The starting design is a 69-residue minibinder of three helices, two of which lie against the target, a putative pre-16S rRNA nuclease from Acidobacteriota.

Target: MNGRALGIDPGTVRIGLALSDPLGITAQPIEYLERVGSRRDLNNLSQCVREHEVRTVVIGLPLTLAGEEGAAARASREMAEGLARRLPGVRIELWDERLTTVQAERTMVAGKARRAKRRQRIDSLAAALILQSWLDAQAFERTESD

Starting design: RRRRRRRRLLFELFRNLKRQIASDDFDPFFIYIQLRALKRHPFASPEDKRFVRTAIRFLERQLDRRLNQ

The two are predicted to dock like this:
């Protein structure tokens, strides 16, 4: 049995979160975390990882169109480093958001979601899309090596 | 054993989706993401493929009913 994966979208105000199902097929958005400071944020994330028996953390890496790292991408790397120090044995992955269809899927589904958009989990939408892209890539890689 | 465990987890996954569609905190966008992932997943077992196809149809009908209420 493989452990679950946790998707993270490091926002400026809120940290979006998503969790994989035990089969690793779907990303399920979960309640976001409010940012309360770098150290406390890392502690809260680490507790979430332990609580859900997460074995892989997937953090969005928002590169510029030119493929360069701005402030947001640097923040993602810092979060990854902080989690790696706190969570030995947990795989920490930075996932290039340009490799996902996050923007296109947000646009395509937005019309269908309009009636129910007051939920707290809307802040975890990007995390769910990031994690889903990673899960899809893992599934196809395993199929190809078999 | 692995086949039986996989089937149980798959059944539980769809039961959870059915529950999400019926819940007070229903969010169709997250349901859509999950259903789309299930449609695209490369299931190896023909039995799992058939089960998933059928289960998605039932959930899509449930989703449509909920959205039109």
């Amino acid at each position: 049995m493989n452990g679950r994966a946790l998707g993270i979208d490091p926002g400026t105000v809120r940290i979006g979160l998503a969790l994989s199902d035990p089969l690793g097929i779907t990303a399920q958005p979960i309640e976001y975390l409010e940012r309360v400071g770098s150290r406390r944020d890392l502690n809260n994330l680490s507790q979430c990882v332990r609580e859900h028996e997460v074995r892989t953390v997937v953090i969005g890496l928002p590169l510029t169109l030119a493929g360069e790292e701005g402030a947001a991408a640097r923040a993602s790397r810092e979060m990854a480093e902080g989690l790696a120090r706190r969570l030995p044995g947990v795989r920490i992955e930075l996932w290039d958001e340009r490799l996902t269809t996050v923007q296109a899927e947000r646009t395509m589904v937005a019309g269908k979601a309009r009636r129910a958009k007051r939920r707290q989990r809307i802040d975890s939408l990007a995390a769910a899309l990031i994690l889903q892209s990673w899960l899809d890539a893992q599934a196809f890689e395993r199929t190809e090596s078999d | 054993r692995r086949r039986r465990r996989r089937r149980r987890l798959l059944f539980e996954l769809f039961r959870n989706l059915k529950r999400q569609i019926a819940s007070d905190d229903f969010d169709p966008f997250f349901i859509y993401i999950q259903l789309r992932a299930l449609k695209r997943h490369p299931f190896a077992s023909p039995e799992d493929k058939r089960f998933v196809r059928t289960a998605i149809r039932f959930l899509e009908r449930q989703l449509d009913r909920r959205l039109n209420q």

Computation supplies every structure here and every verdict on whether binding rises, falls or holds; nothing is measured.

On binder helix 1, Leu9, Leu10 and Leu13 cover the target loop running from Asp21 to Thr26. On helix 2, Phe29, Phe30 and Ile33 meet the target helix bearing Leu125 and Leu129, while Arg36 and Arg40 form salt bridges with target Glu105 and Asp136. Binder Leu38, His41 and Phe43 gather around target Ile25. This design is the first incumbent, the best so far, on which new mutations are made.

The first design changes phenylalanine 26 to isoleucine, proline 28 to glutamine, phenylalanine 30 to methionine and alanine 37 to leucine, and is computed to be strongly unfavorable. No reliable pose emerges. Ala37 sat against target Gln132, where leucine may not fit, but the blame cannot be divided.

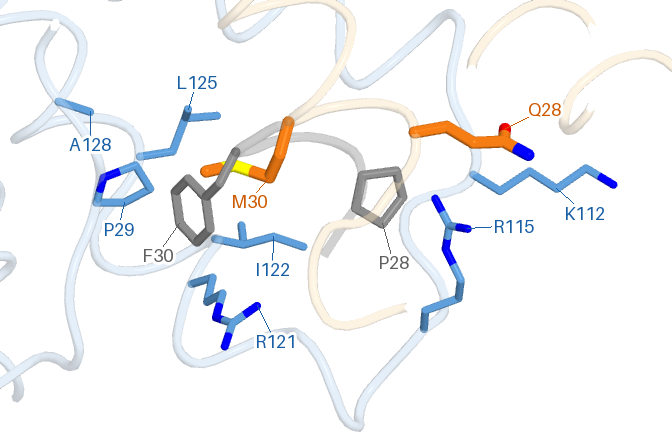
Phenylalanine 30 to methionine and proline 28 to glutamine near target Pro29, Arg121 and Leu125, with old side chains gray, new ones orange and target residues blue. Only one of the repeated predictions is pictured each time, with dashes for its possible hydrogen bonds; a bond that most other predictions lack is treated as absent in the text.

Leucine 13 to lysine, aspartate 25 to tyrosine, tyrosine 32 to leucine and leucine 67 to glutamine are together computed to be very unfavorable. The binder's placement becomes uncertain. Leu13 rested on target Asp21 and Thr26, and Tyr32 on target Val109; burying a charge at 13 is one possible cost.

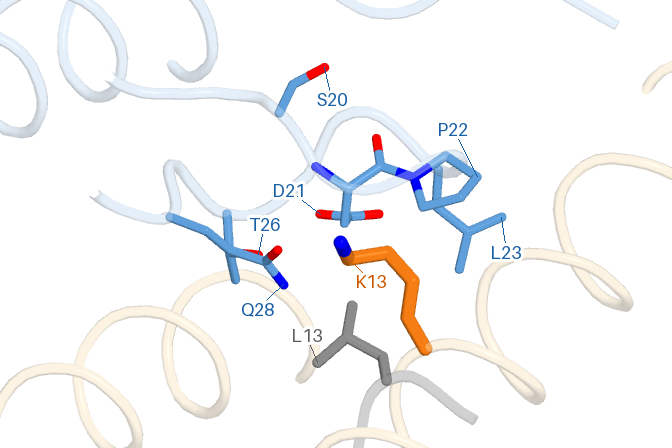
Leucine 13 to lysine, overlaid on the incumbent's pose, near target Asp21 and Thr26.

With arginine 5 to tyrosine, phenylalanine 29 to leucine and phenylalanine 30 to tryptophan, the computed effect is sharply unfavorable. Both phenylalanines lay on target Leu125, and Arg5 on target Met1. Without a dependable model, the cause stays open.

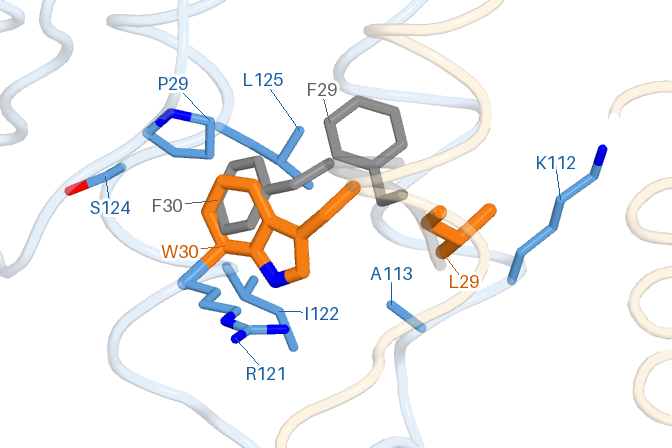
Phenylalanine 30 to tryptophan and phenylalanine 29 to leucine near target Pro29 and Leu125.

Combining leucine 13 to methionine, phenylalanine 29 to leucine, phenylalanine 30 to isoleucine and arginine 40 to valine is computed to be neutral. Leu29 and Ile30 still cover target Leu125, suggesting that rings are unnecessary there. The salt bridge to target Asp136 goes, perhaps offset by a hydrogen bond from binder Gln34 to the backbone of target Ala27. The incumbent stays.

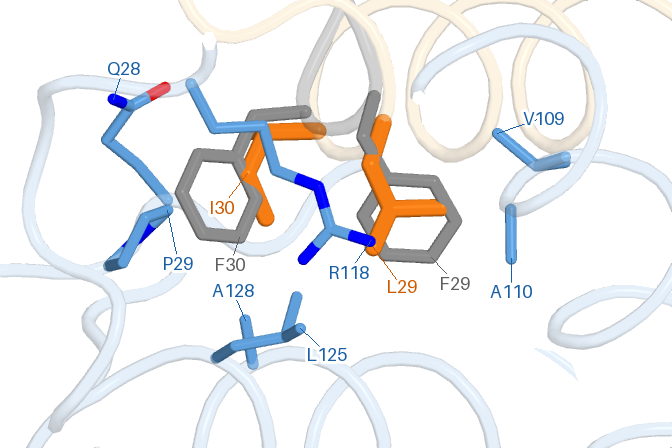
Phenylalanine 29 to leucine and phenylalanine 30 to isoleucine near target Pro29, Val109 and Leu125.

Arginine 6 to lysine with aspartate 25 to tryptophan is computed to be highly unfavorable, and yields no trustworthy pose. Asp25 only grazed target Arg119 and Arg121, but its charge may suit that basic patch better than a bulky ring.

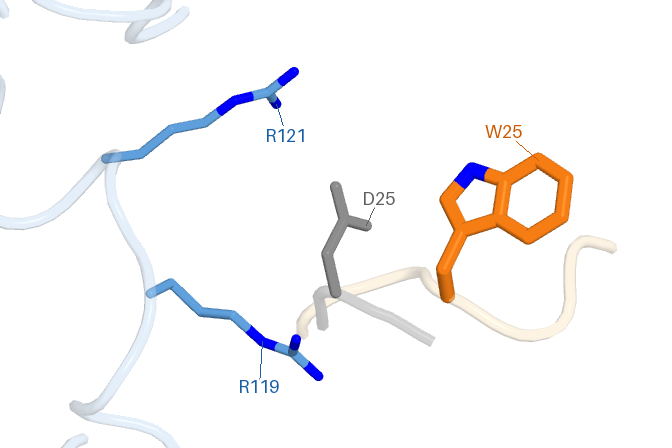
Aspartate 25 to tryptophan, overlaid on the incumbent's pose, near target Arg119 and Arg121.

Next come leucine 10 to isoleucine, phenylalanine 30 to asparagine, alanine 37 to leucine and asparagine 68 to glutamine, computed to be strongly unfavorable. The complex is poorly defined. Asparagine puts a polar group where Phe30 met target Pro29 and Leu125, and crowding by Leu37 is again a suspect.

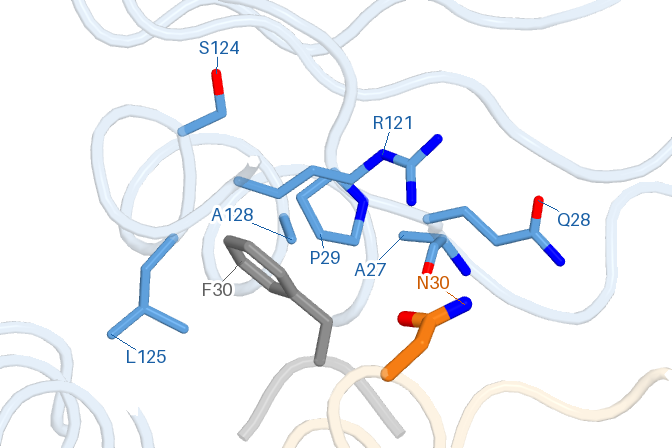
Phenylalanine 30 to asparagine near target Pro29, Arg121 and Leu125.

Isoleucine 33 to leucine with glutamate 60 to serine is computed to be favorable. Leu33 keeps target Leu129 and also reaches Gln132, while binder Gln34 gains a hydrogen bond to target Gln28. Position 60 lies off the interface, so leucine's different branching is the likelier, though unproven, cause. This design becomes the incumbent.

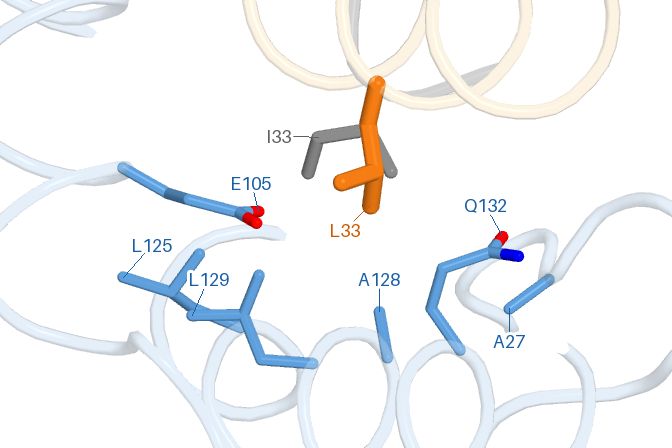
Isoleucine 33 to leucine near target Ala128, Leu129 and Gln132.

For arginine 36 to glutamine and phenylalanine 43 to alanine, the computed result is very unfavorable, with no settled pose. Glutamine cannot form the salt bridge to target Glu105, and alanine offers little cover for target Ile25. Either loss could matter.

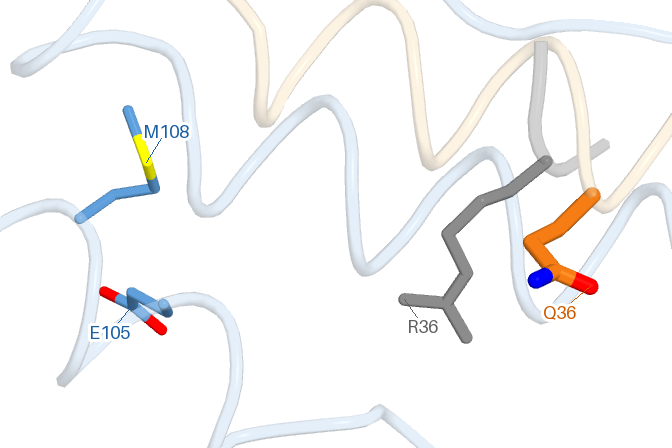
Arginine 36 to glutamine near target Glu105 and Met108.

Leucine 13 to asparagine plus phenylalanine 30 to tryptophan is computed to be unfavorable. Asn13 hydrogen bonds to target Asp21 but leaves Thr26, and Trp30 keeps target Pro29 and Leu125 but leaves Arg121. Binder Gln20 replaces Gln34 in bonding to target Gln28. The new polar contacts apparently do not repay these losses.

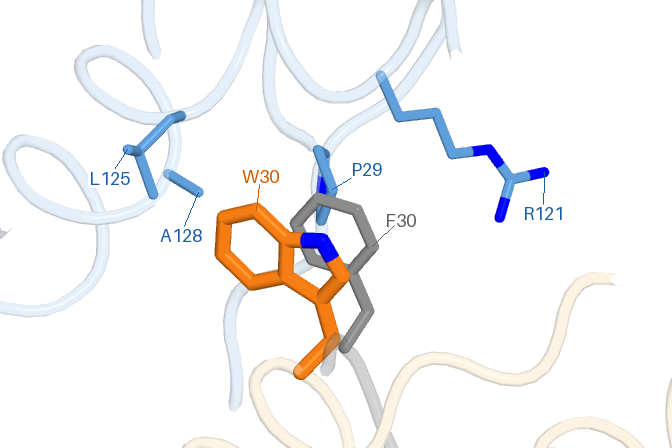
Phenylalanine 30 to tryptophan near target Pro29, Arg121 and Leu125.

Changing aspartate 27 to glutamine, phenylalanine 29 to aspartate and aspartate 64 to glutamine is computed to be favorable. Gln27 settles against target Arg121, and binder Asp25 forms a salt bridge with target Arg119. Asp29 gives up target Val109 and merely brushes Lys112 and Leu125, so polar partners for this basic region may outweigh the lost ring. Position 64 makes no lasting contact. All three mutations enter the incumbent.

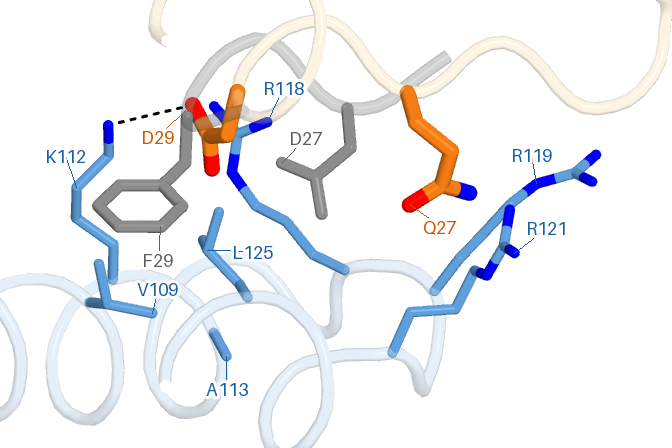
Phenylalanine 29 to aspartate and aspartate 27 to glutamine near target Lys112, Arg119, Arg121 and Leu125.

Glutamine 34 to asparagine with proline 42 to leucine is computed to be sharply unfavorable. Asn34 still touches target Thr26, but Leu42 loses target Ala139 and Thr143. The binder shifts, pulling its Leu38 off target Thr26 and its Ala37 off target Gln132. Either a shorter side chain or a looser loop could be responsible.

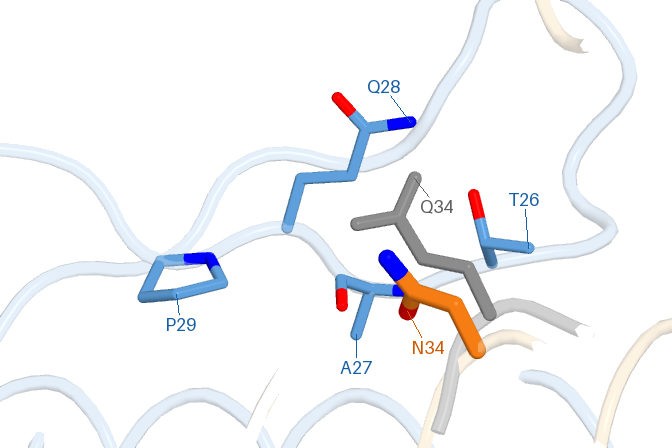
Glutamine 34 to asparagine near target Thr26, Ala27 and Gln28.

A design carrying arginine 5 to aspartate, leucine 9 to asparagine and phenylalanine 30 to glutamine is computed to be highly unfavorable. Asn9 keeps target Leu23 but loses Pro22, and Gln30 retains only target Pro29. Amides probably suit these nonpolar surfaces poorly.

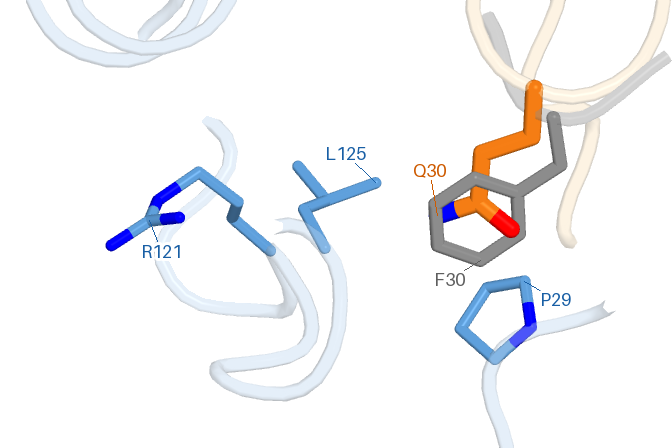
Phenylalanine 30 to glutamine near target Pro29, Arg121 and Leu125.

Leucine 13 to tyrosine, leucine 38 to tyrosine and arginine 40 to lysine prove strongly unfavorable in the computation. No clear pose is found. Both leucines lay against target Thr26, and Leu38 also against Ile25, so the larger rings may crowd that loop.

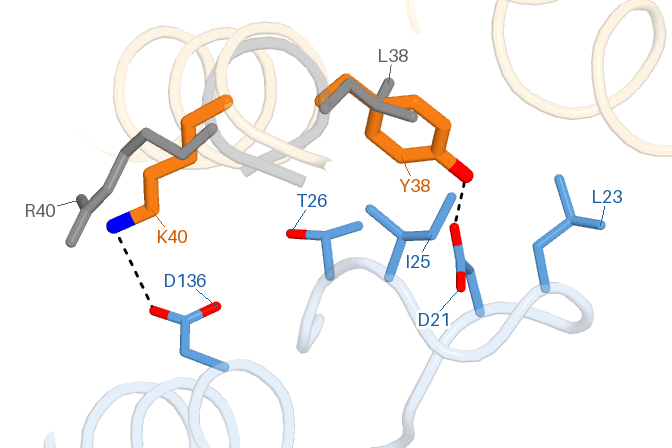
Leucine 38 to tyrosine and arginine 40 to lysine near target Ile25, Thr26 and Asp136.

Together, arginine 6 to threonine, leucine 9 to isoleucine, leucine 13 to lysine and arginine 40 to asparagine are computed to be very unfavorable. Ile9 preserves its contacts and Lys13 hydrogen bonds to target Thr26, without pairing with Asp21. Asn40 loses target Asp136, and binder Asp25 and Gln27 release target Arg121. An unpaired lysine is a plausible liability.

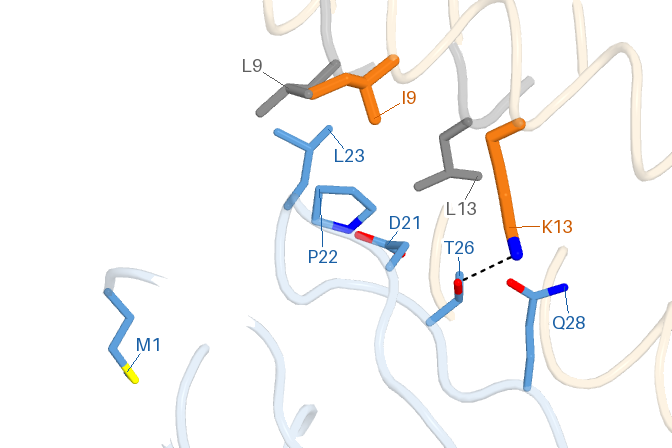
Leucine 13 to lysine and leucine 9 to isoleucine near target Asp21, Pro22, Leu23 and Thr26.

Arginine 5 to glutamate, phenylalanine 11 to threonine, leucine 17 to isoleucine and phenylalanine 51 to histidine are computed to make little difference. Only Arg5 touched the target, faintly, at Met1. Binder Asp25 loses its salt bridge to target Arg119 without evident cost. The incumbent is kept.

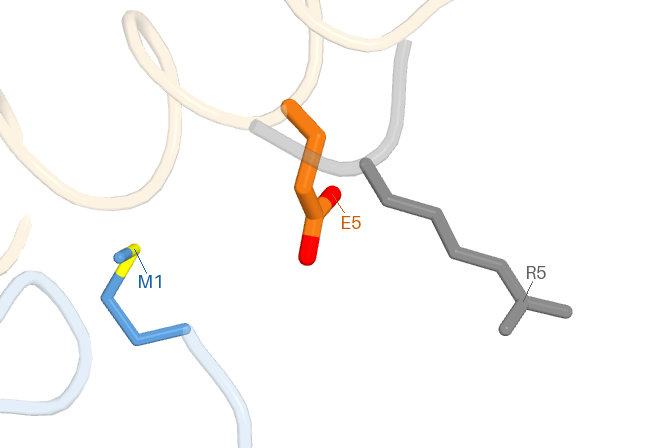
Arginine 5 to glutamate near target Met1.

The computed outcome of leucine 10 to histidine with leucine 33 to serine is sharply unfavorable, and the pose is unresolved. Polar side chains replace leucines that covered target Leu23 and target Ala128 and Leu129, respectively, probably weakening the hold of both helices.

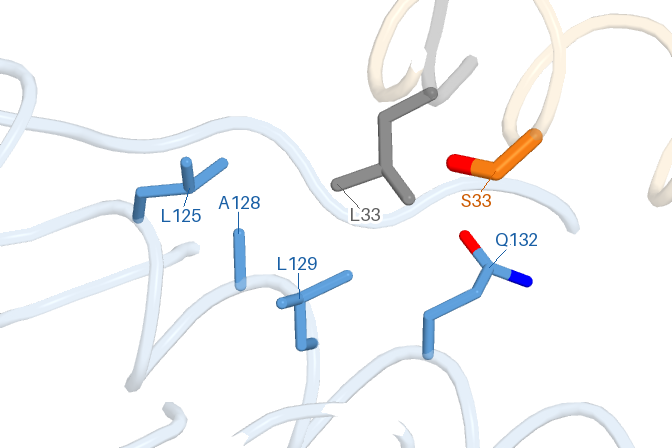
Leucine 33 to serine near target Leu125, Ala128 and Leu129.

Arginine 6 to tyrosine, leucine 13 to isoleucine, phenylalanine 30 to glycine and phenylalanine 58 to arginine are computed to be favorable. Tyr6 takes over target Leu23 from binder Leu10, Ile13 keeps target Asp21, and Arg58 stays off the interface. Gly30 scarcely reaches target Pro29 and Leu125, yet binder Asn16 gains a hydrogen bond to target Gln28, binder Gln20 leans on that same residue, and binder Gln34 meets target Ala27. Removing the ring may let the helices settle closer, although no mutation is isolated. This is the new incumbent.

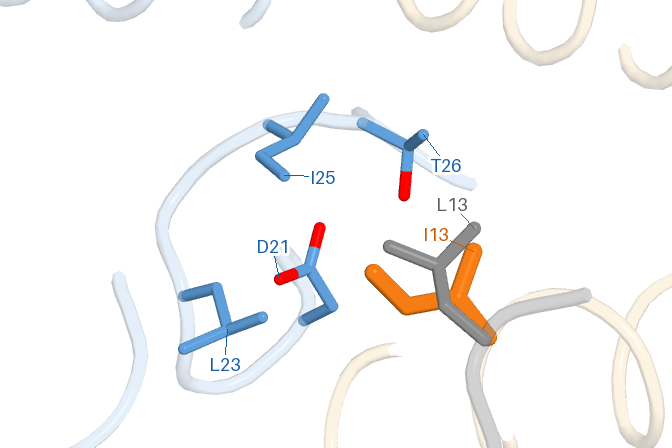
Leucine 13 to isoleucine near target Asp21, Leu23 and Thr26.

Arginine 40 to histidine with proline 42 to glutamine is computed to be neutral. The salt bridge from Arg40, now to target Glu105, disappears along with the light touch of Pro42 on target Ala139 and Thr143, while binder Pro28 gains target Gln120. Neither original residue seems essential, and the incumbent stands.

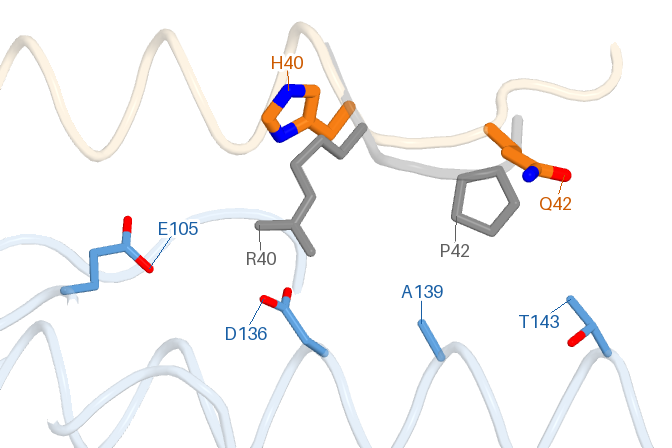
Arginine 40 to histidine and proline 42 to glutamine near target Glu105, Asp136, Ala139 and Thr143.

The best design carries Tyr6, Ile13, Gln27, Asp29, Gly30, Leu33, Arg58, Ser60 and Gln64. Its interface is modelled with confidence, and it is predicted to bind far better than the start.

Final design: RRRRRYRRLLFEIFRNLKRQIASDDFQPDGIYLQLRALKRHPFASPEDKRFVRTAIRRLSRQLQRRLNQ

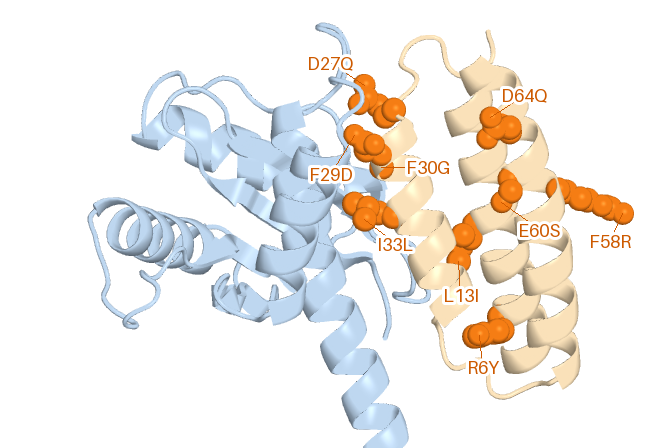
The final complex, with the target pale blue, the binder pale orange and side chains that differ from the start as orange spheres.

The predictions favor nonpolar cover for the target's loop: binder Tyr6 and Leu9 over target Leu23, a moderately sized hydrophobic residue at 13 by target Asp21, and Leu38 and Phe43, with His41, around target Ile25. On helix 2 they favor leucine at 33 against target Leu129, a small residue at 37 by target Gln132, and arginine at 36 for target Glu105. Binder amides at 16, 20 and 34 suit target Gln28, and Gln27 suits target Arg121. Positions 29 and 30 need no aromatic ring, and the salt bridge from 40 appears dispensable.

Best avoided are polar residues at binder positions 9, 10, 13 and 33, amides or tryptophan at 30, and added bulk at 25, 37 or 38. Each appears only in designs computed to be unfavorable, but always alongside other mutations, so these cautions remain inferences.